# Substitutions in a minibinder against a glyoxalase family protein

The target is a glyoxalase family protein from Erwiniaceae: MLSYLYISARNVAASGLFYDAVLSPAGYLQVIAGDQIFFYPPTGGVTLCISRPWNGGEAVAGNGGMPAIQVQSRRCVNAIYTAGLRTGGSHAGRPGARARQNRIFYMAYLRDPAGNKIAFFCNTAPEGEGPV

The starting binder is: SDDDVVITEAQFNSLIQGQFMILDYLLDPKNRKPEPRRRSRESLRRVLRRTTRFSRRHPLSRQQRRDLQRVQRLARRVL

In silico complex, binder last:
Amino acid sequence: MLSYLYISARNVAASGLFYDAVLSPAGYLQVIAGDQIFFYPPTGGVTLCISRPWNGGEAVAGNGGMPAIQVQSRRCVNAIYTAGLRTGGSHAGRPGARARQNRIFYMAYLRDPAGNKIAFFCNTAPEGEGPV
Amino acid sequence: SDDDVVITEAQFNSLIQGQFMILDYLLDPKNRKPEPRRRSRESLRRVLRRTTRFSRRHPLSRQQRRDLQRVQRLARRVL
């Protein structure tokens, strides 16, 4: 069972603003302990920790790493995408339907201020319709 | 606003752990940098308000009550 995931930051405060904007609509609660910021999920799942690299080097995006956060609606995905772009993130895939093995997800992709990729999605009905 | 967030019991338990993590940072005499400490104290105030609010609206287990009381006591030393 995965307990927590560290996400590297080049500037913890800048990454903190981004993740607060994109994770709060998904129900995450922020805790700041020194130079680390923790985001606790609404259901007691995997905690996300925003921190500088432990070796003291420059933060770089992990090749191929992409956590995906499930949210409740297409409207939430759209709001998160916009909020991320306004808080120092950049786009990595506009919100839209994506087919995955006989299922359709409504997904958006962002890069955080350090270049880490993250996805936000909600489940939809089989015809691409989903909760509001 | 963060102040209007209603939390669940699962979130209460997680935030109790989060508050102990903040307190471990603040009570360690090696952690002296003013800005990280200021942000940590602000975070502790916000989280403590949320967990205290939960306790006023819901009965707590014996362990949950003891943990909240310990957090509140330790918080008075650093706030």

All structures and outcomes here are computed predictions, unconfirmed by experiment.

## The two helices and the target's strands

Q: What does Thr8Asn/Gly18Leu/Tyr25Ser do to the starting binder?

A: This mutant ranks lower and is dropped. In helix 1, Leu18 fills out glycine's faint contacts, resting against target Val31, Phe38 and Tyr40. Ser25 trades the tyrosine's packing against target Ala33 and Gly34 for backbone hydrogen bonds, though it still touches Ala33. Loop residue 8 loses its slight contact with target Pro42. The binder shifts and forms new hydrogen bonds, but its Gln11 and Leu15 leave target Leu29. That hydrophobic loss may outweigh the gains, though no single substitution can be blamed.

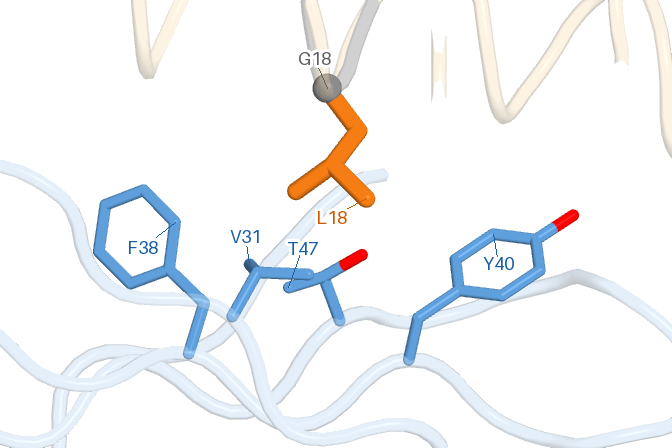
Gly18Leu near target Val31, Phe38, Tyr40 and Thr47, with the old binder laid onto the new pose, the old residue gray, the new orange and the target blue. These views use one predicted model apiece and draw its polar contacts as dashes; the discussion ignores those that don't recur across predictions.

Q: How does Ser43Arg/Arg46Ala fare in helix 2?

A: It is far less likely to bind, by the model, which finds no reliable placement for it. Binder Ser43 hydrogen-bonds to the backbone of target Ile32, and Arg46 to target Gln30. Arginine may be too long for the first site, and alanine cannot make the second bond.

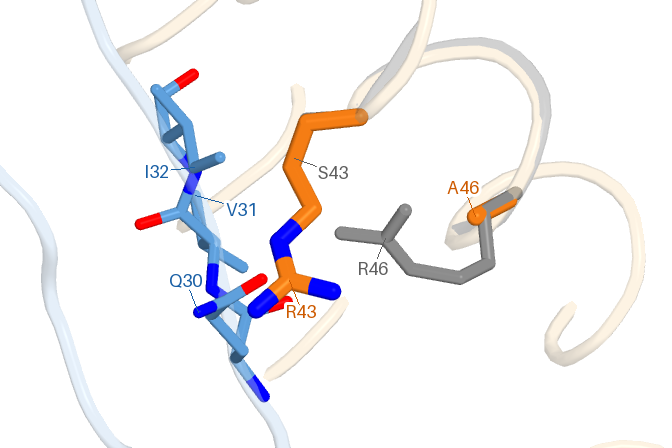
Ser43Arg/Arg46Ala laid onto the earlier pose, near target Gln30, Val31 and Ile32.

Q: What happens with Leu15Phe/Met21Ala/Arg39His?

A: The mutant ranks far lower, with no dependable pose. In helix 1, Leu15 lies against target Leu29 and Met21 against Phe38, while Arg39 in helix 2 grazes target Ile32. Enlarging one hydrophobic side chain and trimming another could spoil the fit, but His39 may also contribute.

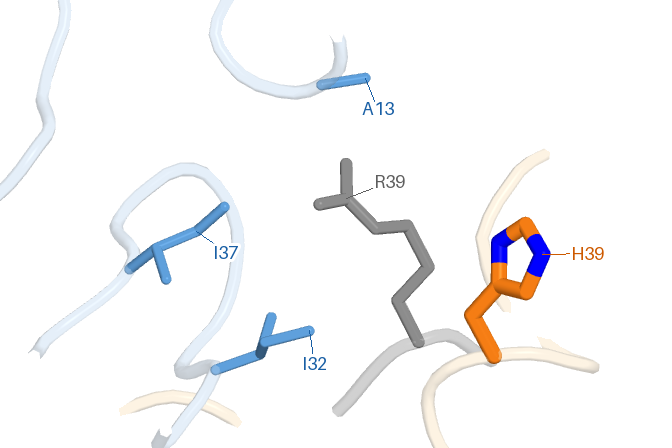
Arg39His laid onto the earlier pose, near target Ala13, Ile32 and Ile37.

Q: And Gln17Val/Ile22Leu/Val47Pro?

A: This is expected to be a much weaker binder, and its position is uncertain. Binder Ile22 normally meets target Val31, Gln17 brushes Tyr40, and Val47 brushes Gln30 and Val31. Proline lacks the backbone NH that a helix needs, so Pro47 may distort helix 2, although the helix 1 substitutions are not cleared.

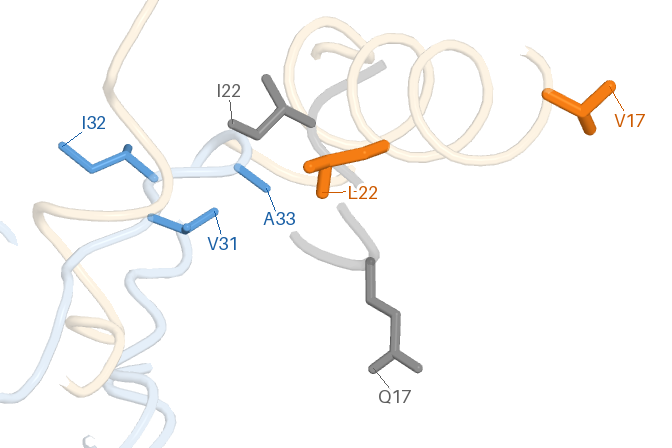
Ile22Leu and Gln17Val laid onto the earlier pose, near target Val31, Ile32 and Ala33.

## Around target Tyr40, Val31 and Gly34

Q: What is the effect of Ser14Asp in helix 1?

A: It ranks far higher and becomes the working design. Both serine and aspartate sit against target Tyr40, so the contacts do not explain the gain. A carboxylate might suit the tyrosine's polar edge or stabilize the early part of the helix.

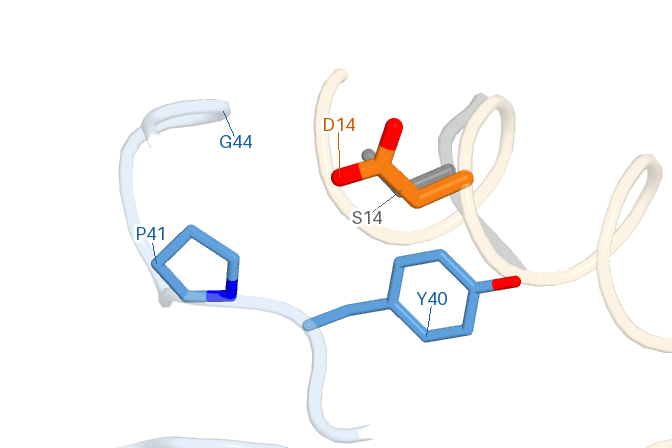
Ser14Asp beside target Tyr40, Pro41 and Gly44.

Q: How does Ile22Arg/Tyr25Ser/Ser40Tyr compare with the working design?

A: By the model, binding is far less likely, and no trustworthy complex emerges. Binder Ile22 covers target Val31 and Ala33, Tyr25 lies over Ala33 and Gly34, and Ser40 hydrogen-bonds to the Gly34 backbone. The mutant puts charge on a nonpolar patch, removes a ring and replaces a small hydrogen-bonding residue with a bulky one. Any of these could be costly.

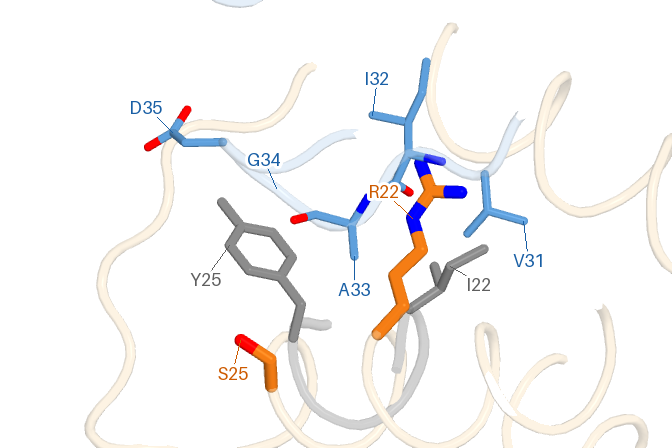
Ile22Arg and Tyr25Ser laid onto the earlier pose, along target Val31 to Asp35.

Q: What about Ile7Met/Gly18Phe?

A: The pair ranks much lower and cannot be placed with confidence. Ile7, in the binder's N-terminal loop, only skims target Leu29, as Gly18 does Val31 and Tyr40. There may be too little room for a ring at 18. That would fit the shift seen with Leu18, though neither substitution appears alone.

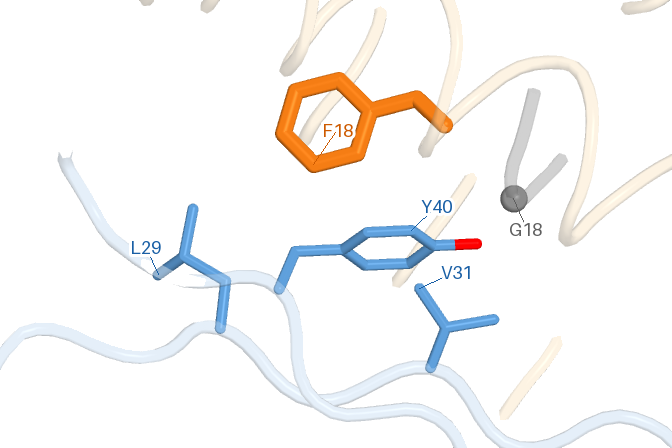
Gly18Phe laid onto the earlier pose, near target Leu29, Val31 and Tyr40.

Q: What does Arg39Met do in helix 2?

A: It is expected to be a far weaker binder, with no settled pose. Binder Arg39 makes only glancing contact with target Ile32, Gly34 and Asp35, too little to explain the drop. Its positive charge may complement target Asp35, which would also fit the poor showing of the mutant containing His39.

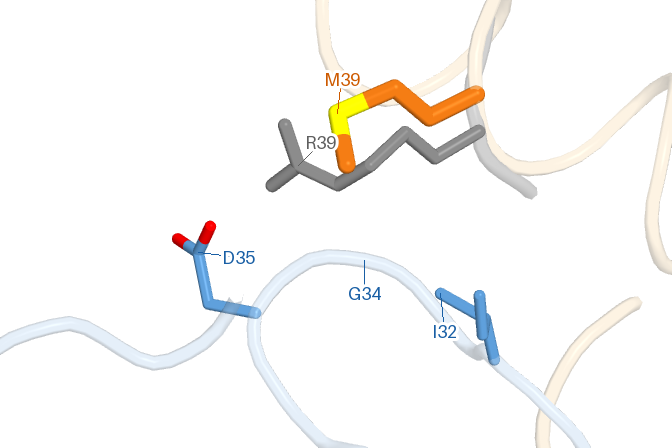
Arg39Met laid onto the earlier pose, near target Ile32, Gly34 and Asp35.

Q: How does Pro36Leu/Val47Asn, also in helix 2, turn out?

A: The model makes it more likely to bind, and both substitutions join the working design. Binder Leu36 reaches target Gly34 and Asp35, where proline met only Gly34. Asn47 replaces a marginal contact with a hydrogen bond to the backbone of target Gln30, a suitable partner for an amide. Binder Arg39 also gains contact with target Ala13. The credit cannot be divided.

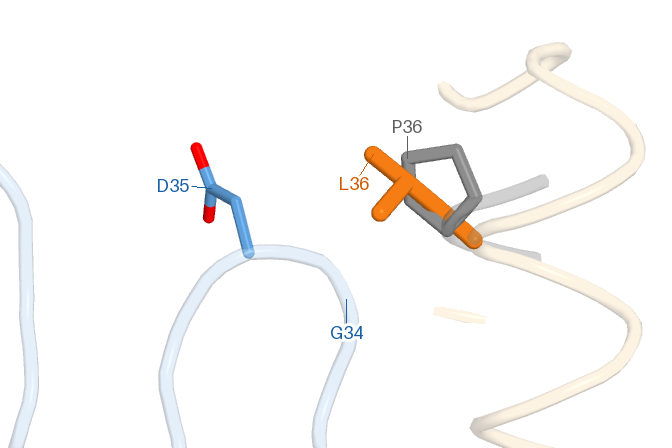
Pro36Leu beside target Gly34 and Asp35.

## The helices and their connecting loops

Q: What follows from Asp28Asn/Glu35Asp?

A: The ranking hardly moves, so neither is kept. Binder positions 28, in a loop, and 35, in helix 2, have no lasting target contact before or after.

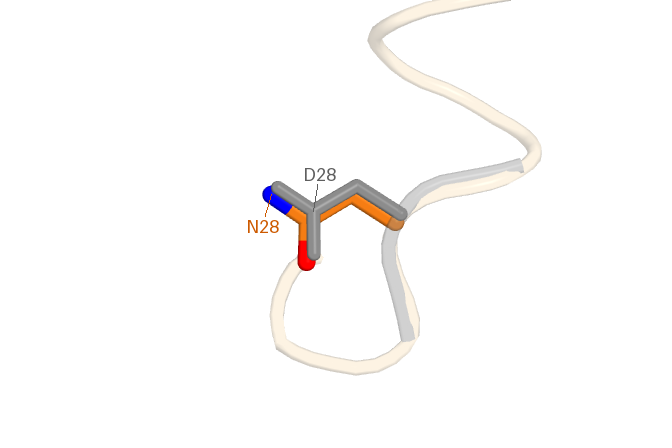
Asp28Asn, with no target residue close enough to draw.

Q: How does Tyr25Asn perform in helix 1?

A: It is expected to be a weaker binder. Asn25 keeps contact with target Ala33 but loses Gly34. Glycine leaves the backbone exposed, and a flat ring probably covers it better than a short polar side chain, consistent with both mutants containing Ser25.

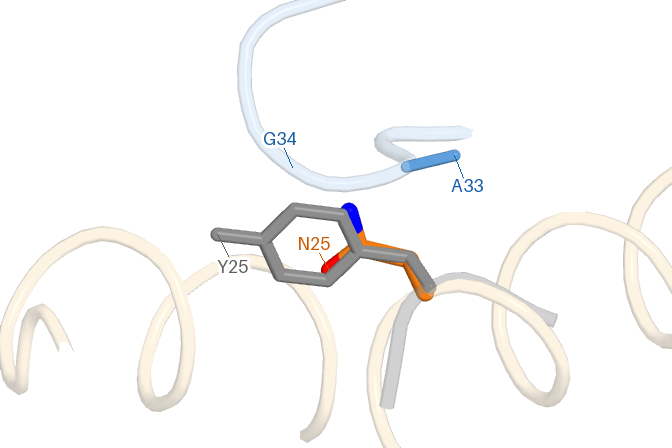
Tyr25Asn beside target Ala33 and Gly34.

Q: What does Ile16Met do in the same helix?

A: It ranks about level with the working design and is left out. Neither hydrophobic side chain steadily engages the target.

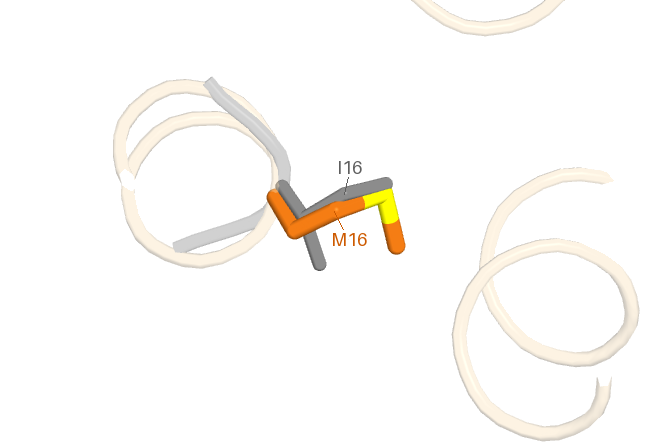
Ile16Met, with no target residue in drawing range.

Q: And the loop substitutions Asp28Asn/His58Asn?

A: Binding is about as likely as before, by the model. Both binder positions stay clear of the target, and the working design stands.

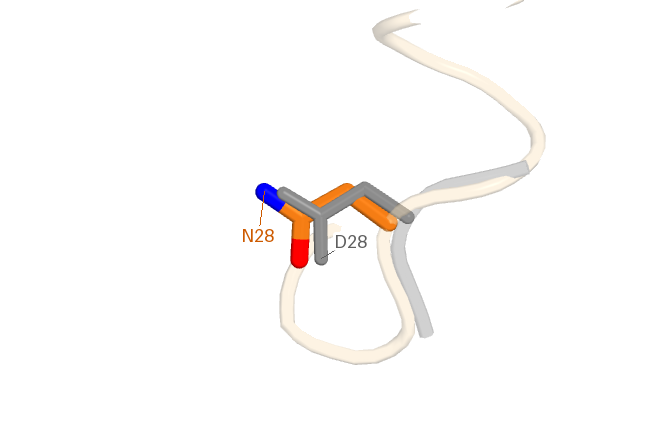
Asp28Asn, shown without any nearby target residue.

Q: What comes of Asn13Asp in helix 1?

A: Predicted binding is essentially unchanged, and it is not retained. Unlike its neighbor Asp14, binder residue 13 has no steady target partner. Binder Thr8 gains a hydrogen bond to the backbone of target Pro42, without evident benefit.

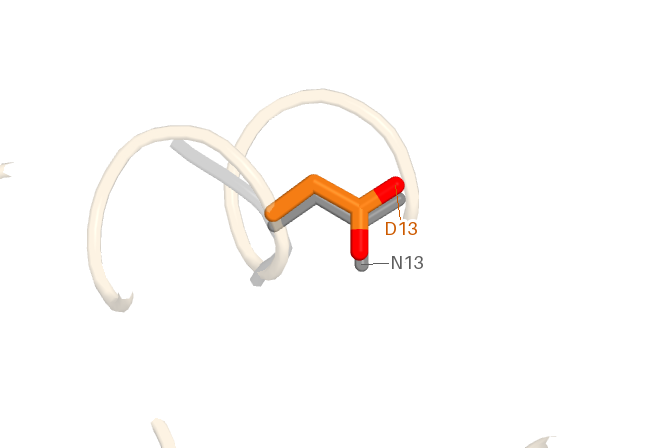
Asn13Asp, with no target residue near enough to show.

Q: How does Leu36Val fare in helix 2?

A: It ranks about the same, so leucine stays. The shorter valine keeps target Gly34 but gives up Asp35, and binder Arg39 loses its packing against target Ala13 and Ile32. These contacts therefore seem dispensable.

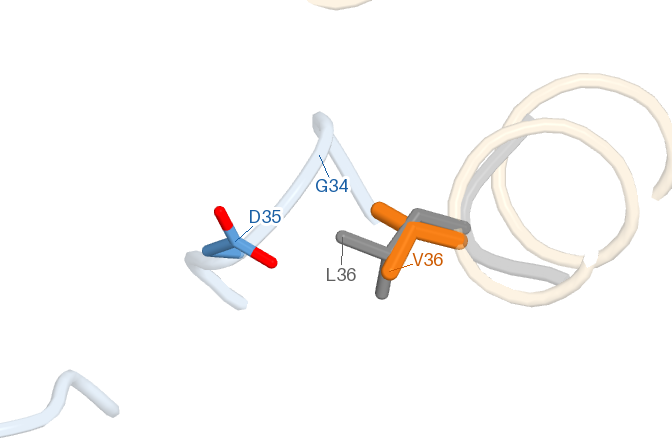
Leu36Val beside target Gly34 and Asp35.

Q: What about Pro59Arg?

A: The model sees no real difference, and proline remains. This binder loop position makes no stable target contact with either side chain.

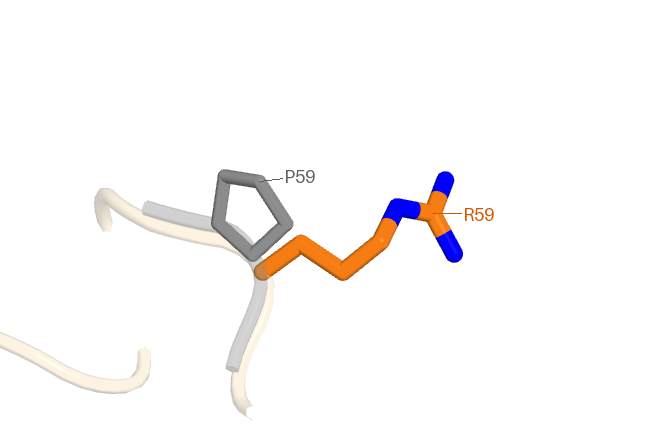
Pro59Arg, with no target residue within drawing distance.

## The N-terminal loop and the helix faces

Q: What is the result of Val5Phe/Met21Arg/Tyr25Phe?

A: The mutant is expected to bind about equally well and is not adopted. Binder Phe5 loses valine's light touch on target Leu29. Arg21 preserves the contact with target Phe38 and adds a hydrogen bond to Tyr40. Phe25 covers target Ala33 and Gly34 as tyrosine does, suggesting that the ring matters more than the hydroxyl, although opposing effects could cancel.

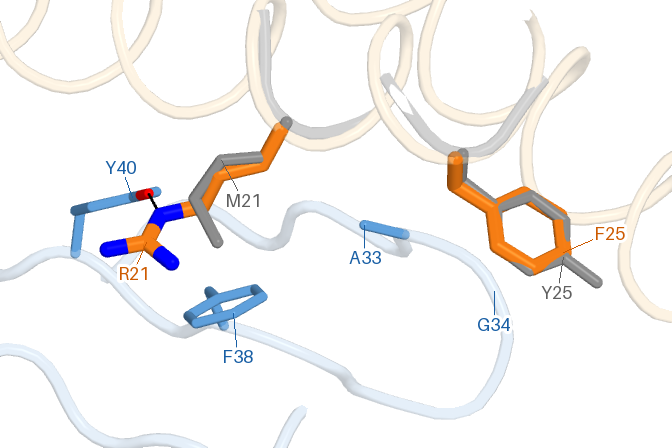
Met21Arg and Tyr25Phe near target Ala33, Gly34, Phe38 and Tyr40.

Q: How does Ile7Val/Asp28Asn/Thr52Ile compare?

A: It ranks higher, and all three substitutions enter the working design. Binder Val7 rests on target Leu29 as isoleucine did, while positions 28 and 52 remain out of contact. Binder Thr8 now nestles against target Pro42 and hydrogen-bonds to its backbone, and Gln11 bonds to the Tyr40 backbone. The smaller valine may let the loop settle closer, but it is not tested alone, and both bonds also appear in earlier mutants that did not improve.

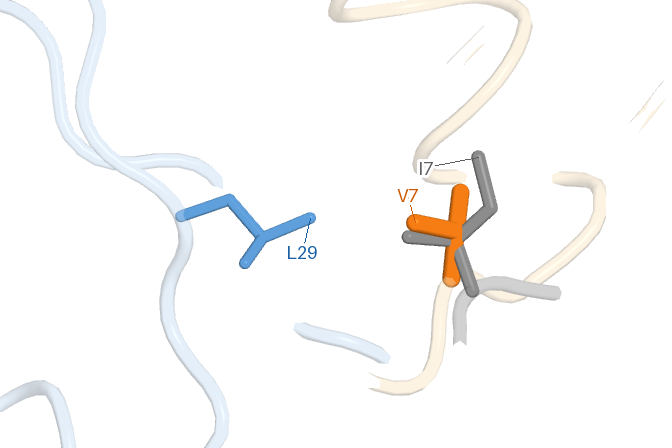
Ile7Val beside target Leu29.

Q: What happens with Gln11Met/Ser43Val/Arg50Ala?

A: This is far less likely to bind, by the model, and lacks a credible pose. Binder Gln11 hydrogen-bonds to the backbones of target Gly27 and Tyr40 while touching Leu29, Pro41 and Pro42. Ser43 bonds to the backbone of target Ile32, and Arg50 only brushes Leu29 and Gln30. Methionine and valine cannot supply those side-chain bonds, a plausible cause of the drop.

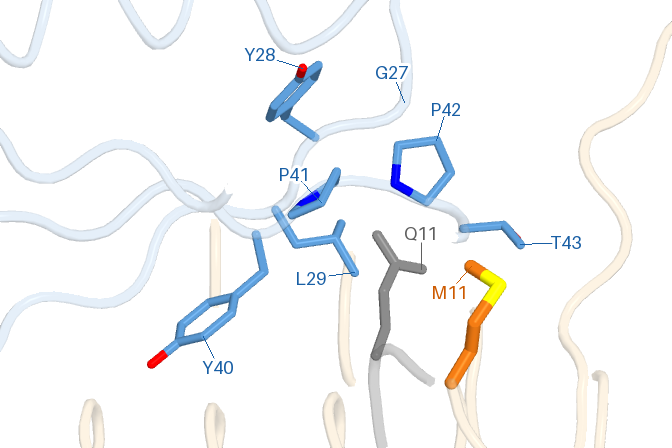
Gln11Met laid onto the earlier pose, near target Gly27 to Leu29 and Tyr40 to Thr43.

## The whole interface

The best design carries Ile7Val/Ser14Asp/Asp28Asn/Pro36Leu/Val47Asn/Thr52Ile and ranks far above the start, with a confidently predicted interface.

Its sequence is: SDDDVVVTEAQFNDLIQGQFMILDYLLNPKNRKPELRRRSRESLRRNLRRTIRFSRRHPLSRQQRRDLQRVQRLARRVL

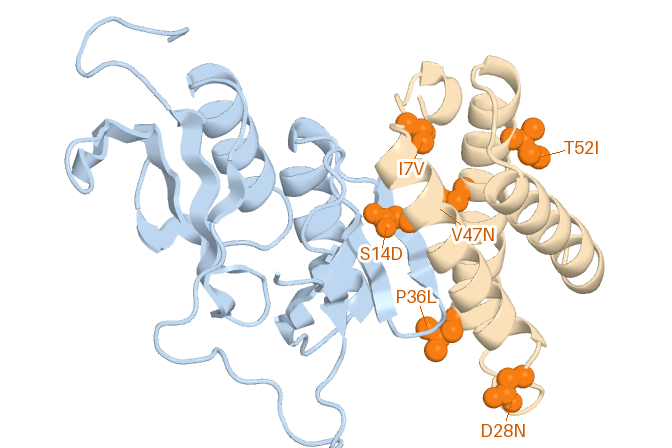
The final complex, with the target pale blue, the binder pale orange and the side chains that differ from the start as orange spheres.

Q: What does this target want from a binder?

A: The predictions favor nonpolar cover for the target's strands. Binder Val5, Val7 and Leu15 gather around target Leu29, Ile22 covers Val31 and Ala33, and a long side chain at 21 meets Phe38. An aromatic ring at 25 suits target Ala33 and Gly34, where leucine or valine at 36 also reaches Gly34.

They also favor polar partners for the target's backbone: binder Thr8 for Pro42, Gln11 for Gly27 and Tyr40, Ser40 for Gly34, Ser43 for Ile32 and Asn47 for Gln30. The clearest single-substitution evidence supports Asp14 beside target Tyr40, Arg39 in helix 2, and tyrosine over asparagine at 25.

The predictions argue against replacing Arg39 or shrinking residue 25. From combined substitutions, and so less certainly, they also discourage bulk at 18, 40 or 43, charge at 22, proline at 47, and nonpolar replacements for Gln11 or Ser43.